The target is an NfeD-like C-terminal domain-containing protein: MAADVIGKYARVTAAITPGHLGEVVIEVRFGTERFLARAADGESTIPKHAQVLVVNSLGGRTVEVVPVK

The starting binder is a nanobody: QVQLVESGGGVVQPGRSLRLSCAASGFTSSVLMIGWYRQAPGKQRELVARILDEIGIINYADSVKGRFTISRDNSKNTMYLQMNSLKPEDTAVYYCAAIVLMGDNSARIHWGQGTQVTVSS

The site consists mainly of target strands carrying Tyr9 and the hydrophobic Leu53, Val55 and Val66, bordered by loop residues Ile6, Ala40 and Asp41. Numbering is sequential along each chain, not by an antibody scheme, and residues belong to the binder unless labelled as the target's. All structures and effects on binding come from computation, not experiment. Each round is compared with the reference, the best design so far.

## Round 1: L101K, N105Q

In CDR3, Leu101 and Asn105 only graze the target's C-terminal end. Replacing them brings a predicted gain, and both substitutions stay.

The binder shifts, bringing both new residues near target Tyr9. Arg50 loses its polar bonds, but Leu32, Leu52 and Ile99 now meet target Leu53, Val66 and Gly7, respectively. This added packing may explain the gain.

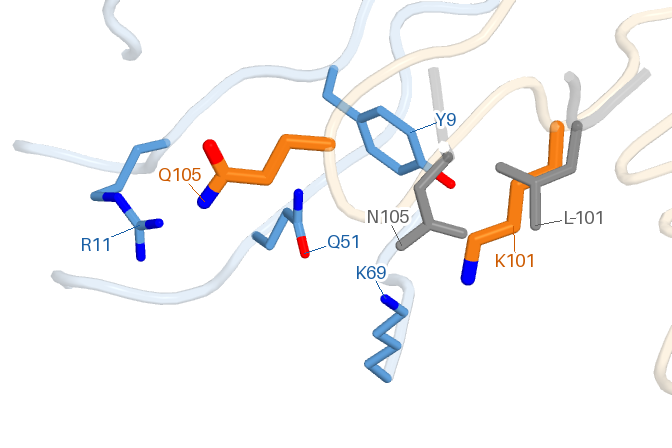
N105Q and L101K near target Tyr9, Arg11, Gln51 and Lys69 (blue), with old side chains (gray) overlaid on the new pose and new ones in orange. Dashes in these pictures mark polar contacts in a single prediction; the description keeps to bonds found in a majority of the models.

## Round 2: D104E, S106D

Asp104 and Ser106 of CDR3 both brush target Tyr9. Predicted affinity rises, making this variant the reference. The contacts are essentially unchanged and do not explain why.

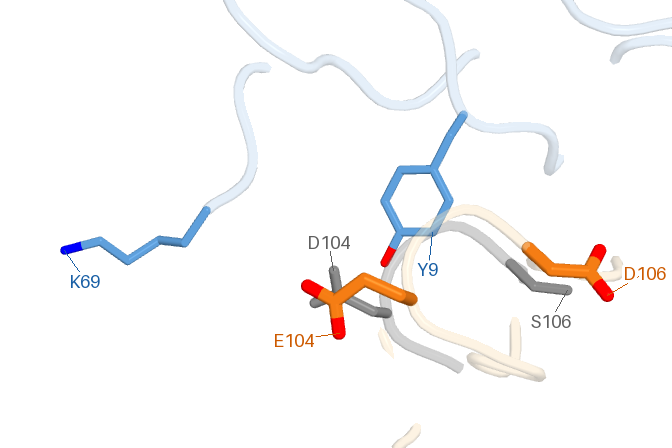
D104E and S106D with target Tyr9 and Lys69.

## Round 3: R50L, I57L, K101D, I109L

In CDR2, Arg50 skims target Ala40, Asp41 and Val66, while Ile57 has no lasting partner. In CDR3, Lys101 grazes target Tyr9 and Ile109 rests on target Ile6. The variant is predicted to bind more tightly, and all four substitutions carry forward.

Leu50 packs against target Val55, Asp101 hydrogen-bonds to target Tyr9, and Asn59 engages target Ala40 and Asp41. A nonpolar partner for valine and an acceptor for the tyrosine hydroxyl both plausibly help, though neither is tested alone.

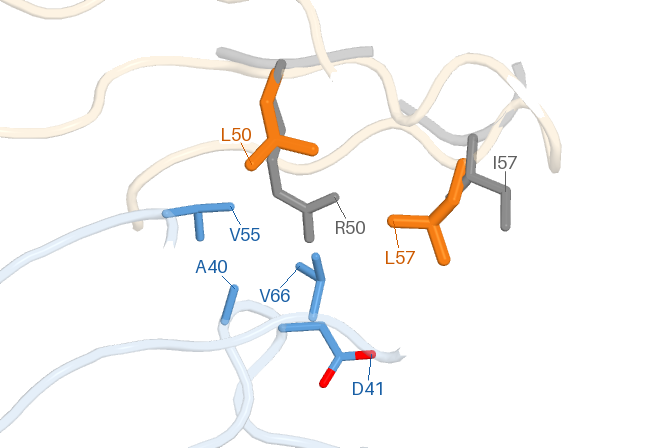
R50L and I57L with target Ala40, Asp41, Val55 and Val66.

## Round 4: I99L, Q105N

Ile99 of CDR3 sits against target Gly7 and Leu53, while Gln105 lightly touches target Tyr9, Arg11 and Gln51. The result is a predicted loss, so the reference stands.

Leu99 keeps the same partners, but Leu32's packing and Asp101's hydrogen bond disappear. Moving the side chain's branch point may unsettle its neighbours.

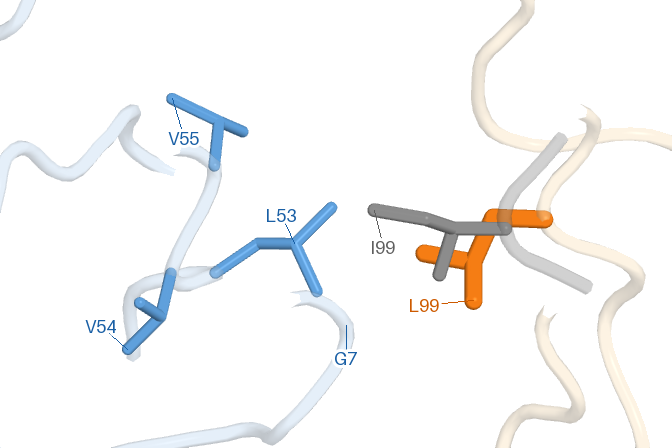
I99L with target Gly7, Leu53 and Val55.

## Round 5: L50R, E54I, Q105N, D106S

Leu50 covers target Val55, Glu54 of CDR2 has no steady partner, and Gln105 and Asp106 skim target Tyr9. Predicted affinity falls, and the set is dropped.

In a shifted pose, Arg50 forms a salt bridge with target Glu64 and Ile54 reaches target Val66. These additions apparently cannot offset losing the contacts of Leu47 and Leu50 with target Val55.

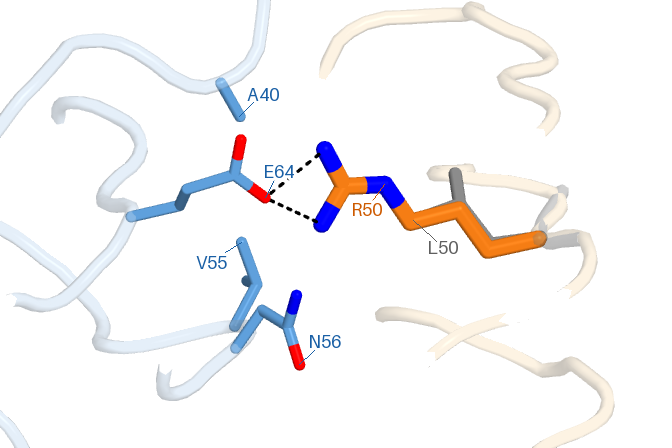
L50R with target Val55, Asn56 and Glu64, the old binder overlaid on the new pose.

## Round 6: L52A, I99L, R108K, L109Y

Leu52, Ile99 and Leu109 lie against target Val66, Leu53 and Ile6, respectively, and Arg108 grazes target Gly7. A large predicted loss leaves the reference in place.

The complex cannot be modelled reliably, so no contacts explain the result. Trimming one hydrophobic side chain while enlarging another could spoil the fit.

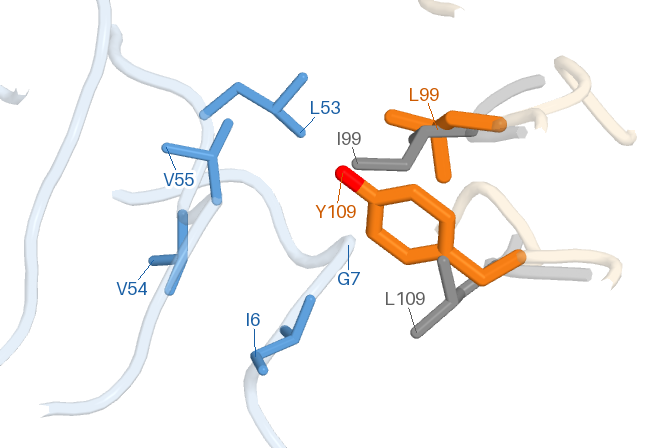
L109Y and I99L with target Ile6, Gly7 and Leu53.

## Round 7: L32R, L50I, I99L, A107L

Leu32 of CDR1 spans target Tyr9 and Leu53, while Leu50, Ile99 and Ala107 meet target Val55, Leu53 and Tyr9, respectively. This variant is predicted to bind much more weakly and is set aside.

The binder moves, Arg32 and Ile50 find no stable partners, and Leu107 lands on target Val68. A charge at position 32 probably suits the nonpolar patch poorly, although any of the four could contribute.

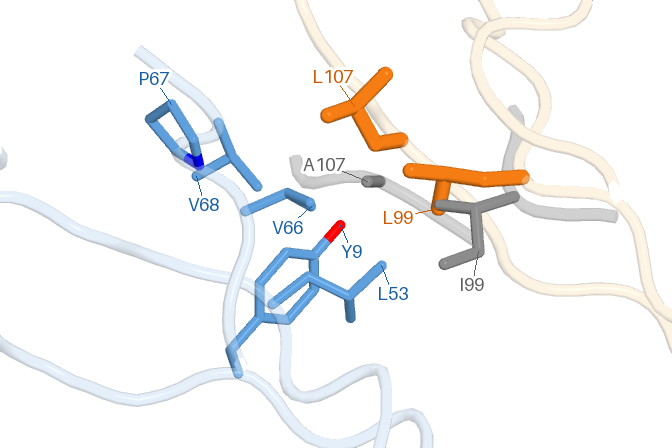
I99L and A107L with target Tyr9, Leu53 and Val68, the old binder overlaid on the new pose.

## Round 8: D101L, Q105W

Asp101 hydrogen-bonds to target Tyr9, which Gln105 only brushes. Predicted affinity falls sharply, and neither substitution stays.

Leu101 packs against that tyrosine but cannot bond to its hydroxyl, Trp105 hardly engages it, and Leu32 loses hold of it. Hydrophobic bulk seems a poor replacement for the polar contact.

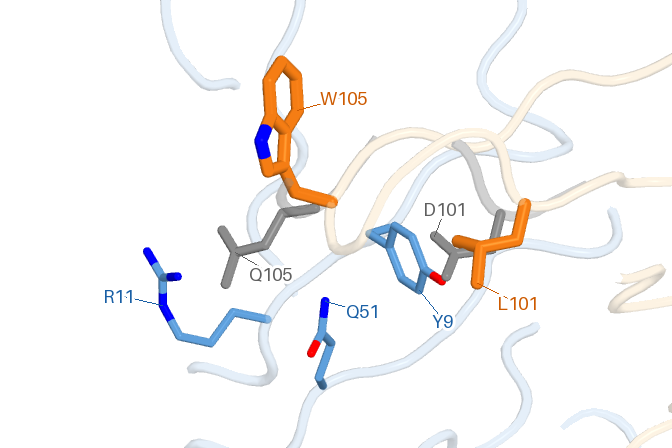
Q105W and D101L with target Tyr9, Arg11 and Gln51.

## Round 9: I99Y, D101Y

Tyrosines replace Ile99, which rests on target Gly7 and Leu53, and Asp101, the partner of target Tyr9. The pair is predicted to be very harmful and is discarded.

Tyr99 takes over the hydrogen bond, but the pose shifts, Tyr101 disengages, and Leu32 and Leu47 lose packing. The rings may be too large for the original arrangement.

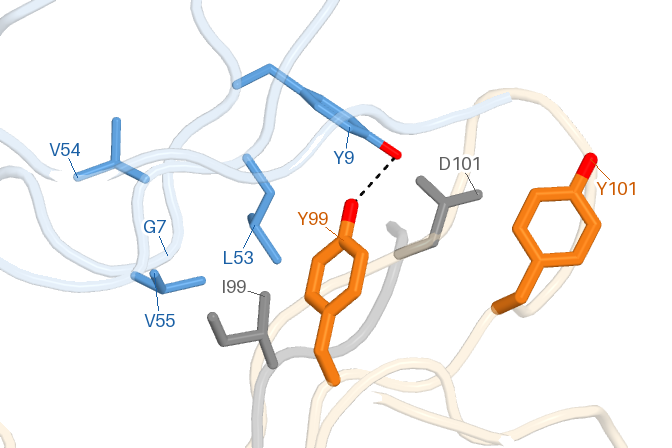
I99Y and D101Y with target Gly7, Tyr9 and Leu53.

## Round 10: I99L, D101E

The same two residues, facing target Gly7, Leu53 and Tyr9, now receive conservative substitutions. The predicted loss is large, and the reference holds.

Glu101 makes no lasting contact, and Leu32 and Ala107 lose packing. Since round 4 shares I99L and suffers less, glutamate's extra methylene is probably costly despite the preserved charge.

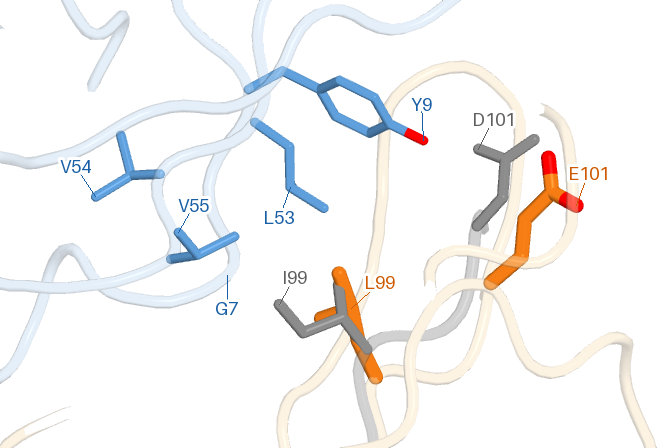
I99L and D101E with target Gly7, Tyr9 and Leu53.

## Round 11: L32F, I99V

Leu32 and Ile99 share target Leu53 and also touch target Tyr9 and Gly7, respectively. Predicted affinity falls steeply, so the pair is dropped.

Both new residues retain only target Leu53. Shape appears to matter here beyond hydrophobicity.

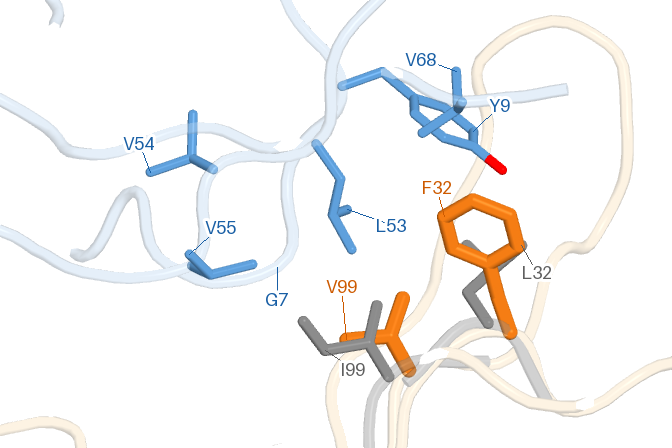
I99V and L32F with target Gly7, Tyr9 and Leu53.

## Round 12: D101M, D106M

Asp101 bonds to target Tyr9, and Asp106 grazes it. With two methionines, the nanobody is predicted to bind far more weakly, and the aspartates stay.

Both new side chains merely skim the tyrosine. The missing hydrogen bond is a likely cause, though removing two charges may also matter.

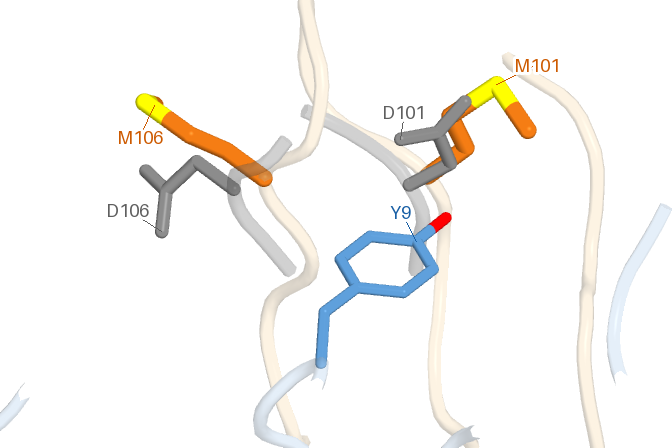
D101M and D106M with target Tyr9.

## Round 13: L50R, L109I

Leu50 contacts target Val55, and Leu109 contacts target Ile6. Restoring the starting residues is predicted to be harmful, so the reference is unchanged.

Ile109 keeps its partner, but Arg50 leaves target Val55, and framework residues Tyr37 and Leu47 lose contacts. Together with round 5, this suggests that arginine is the costlier substitution.

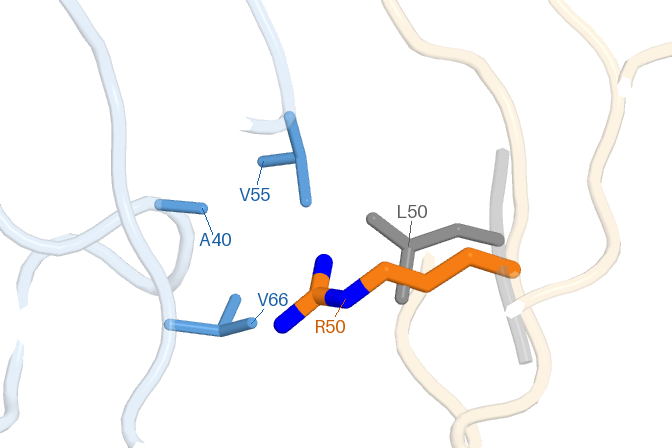
L50R with target Ala40, Val55 and Val66.

## Round 14: N59R, D101N

Asn59 of CDR2 hydrogen-bonds to the backbone of target Ala40, and Asp101 to target Tyr9. A large predicted loss rules this variant out.

Arg59 keeps the backbone bond but lies close to target Arg38, where like charges probably repel. Asn101 loses the tyrosine bond, so either substitution could be responsible.

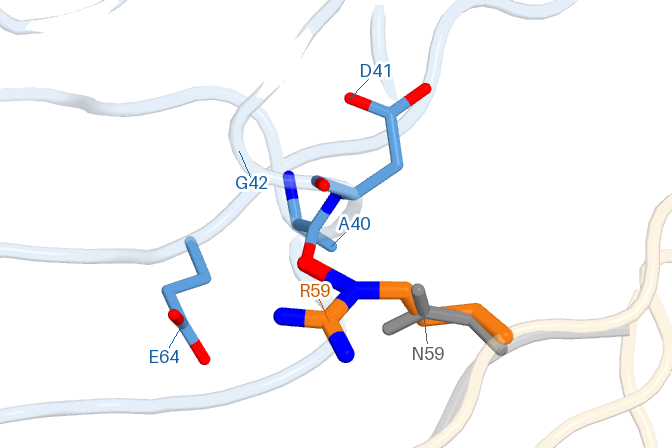
N59R with target Ala40, Asp41 and Glu64.

## Round 15: L32F, L52F, D101P, L109F

The three leucines cover target Tyr9, Leu53, Val66 and Ile6, while Asp101 bonds to target Tyr9. Predicted affinity falls greatly, and nothing carries forward.

The phenylalanines find hydrophobic partners in a shifted pose, but Ile99 loses its packing and Pro101 cannot supply the hydrogen bond. New contacts, including a salt bridge from Asp106 to target Lys8, seem insufficient to compensate.

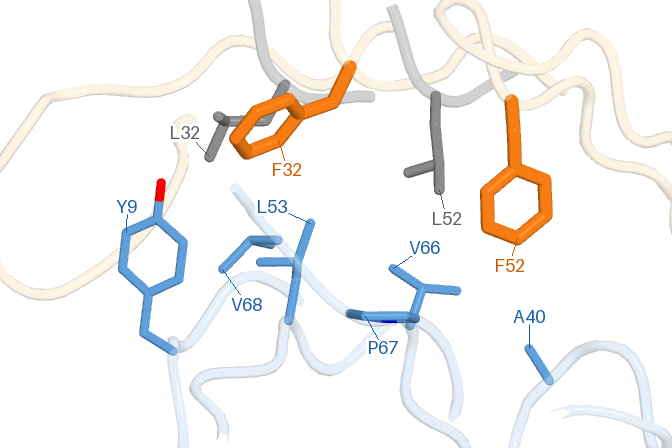
L32F and L52F with target Tyr9, Leu53, Val66 and Val68.

## Round 16: Q105R, L109I

Gln105 brushes target Tyr9, Arg11 and Gln51, and Leu109 rests on target Ile6. The pair is predicted to be helpful and is kept.

Arg105 both hydrogen-bonds to target Tyr9 and lies against it, Asp101 adds packing there, and Ala107's backbone bonds to target Lys8. Because Ile109 simply keeps the same partner, arginine's long, polar-tipped side chain is the likelier contributor.

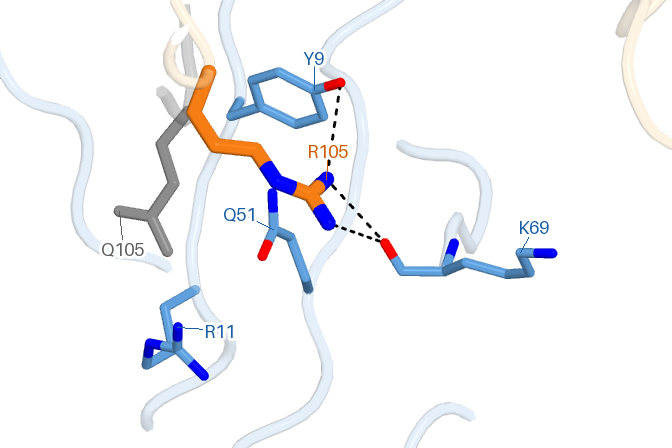
Q105R with target Tyr9, Arg11, Gln51 and Lys69.

## What the target wants

The round 16 design ranks best overall and is predicted to bind far more tightly than the start: QVQLVESGGGVVQPGRSLRLSCAASGFTSSVLMIGWYRQAPGKQRELVALILDEIGLINYADSVKGRFTISRDNSKNTMYLQMNSLKPEDTAVYYCAAIVDMGERDARIHWGQGTQVTVSS

It carries R50L, I57L, L101D, D104E, N105R and S106D.

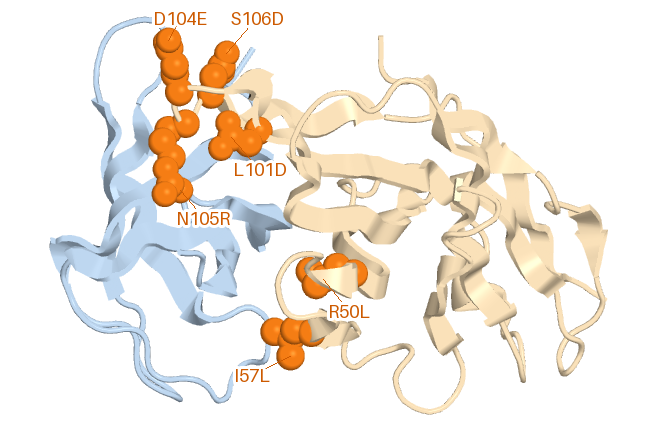
The final complex, with the target pale blue, the binder pale orange and side chains that differ from the start as orange spheres.

The predictions favor aliphatic side chains over the target's hydrophobic surface: Leu32 and Ile99 on target Leu53, Leu47 and Leu50 (joined by Met33) on target Val55, Leu52 on target Val66, and isoleucine or leucine at 109 on target Ile6. Around target Tyr9, they favor hydrogen bonds from a short Asp101 and a long Arg105, with a small Ala107 alongside. Tyr37, Gln44 and Asn59 add hydrogen bonds to the target backbone.

Since substitutions come in groups, preferences at single positions remain inferences. With that caution, the predictions argue against arginine at 32, 50 or 59, aromatic rings in place of the aliphatic contacts, and even conservative replacements for Ile99 or Asp101.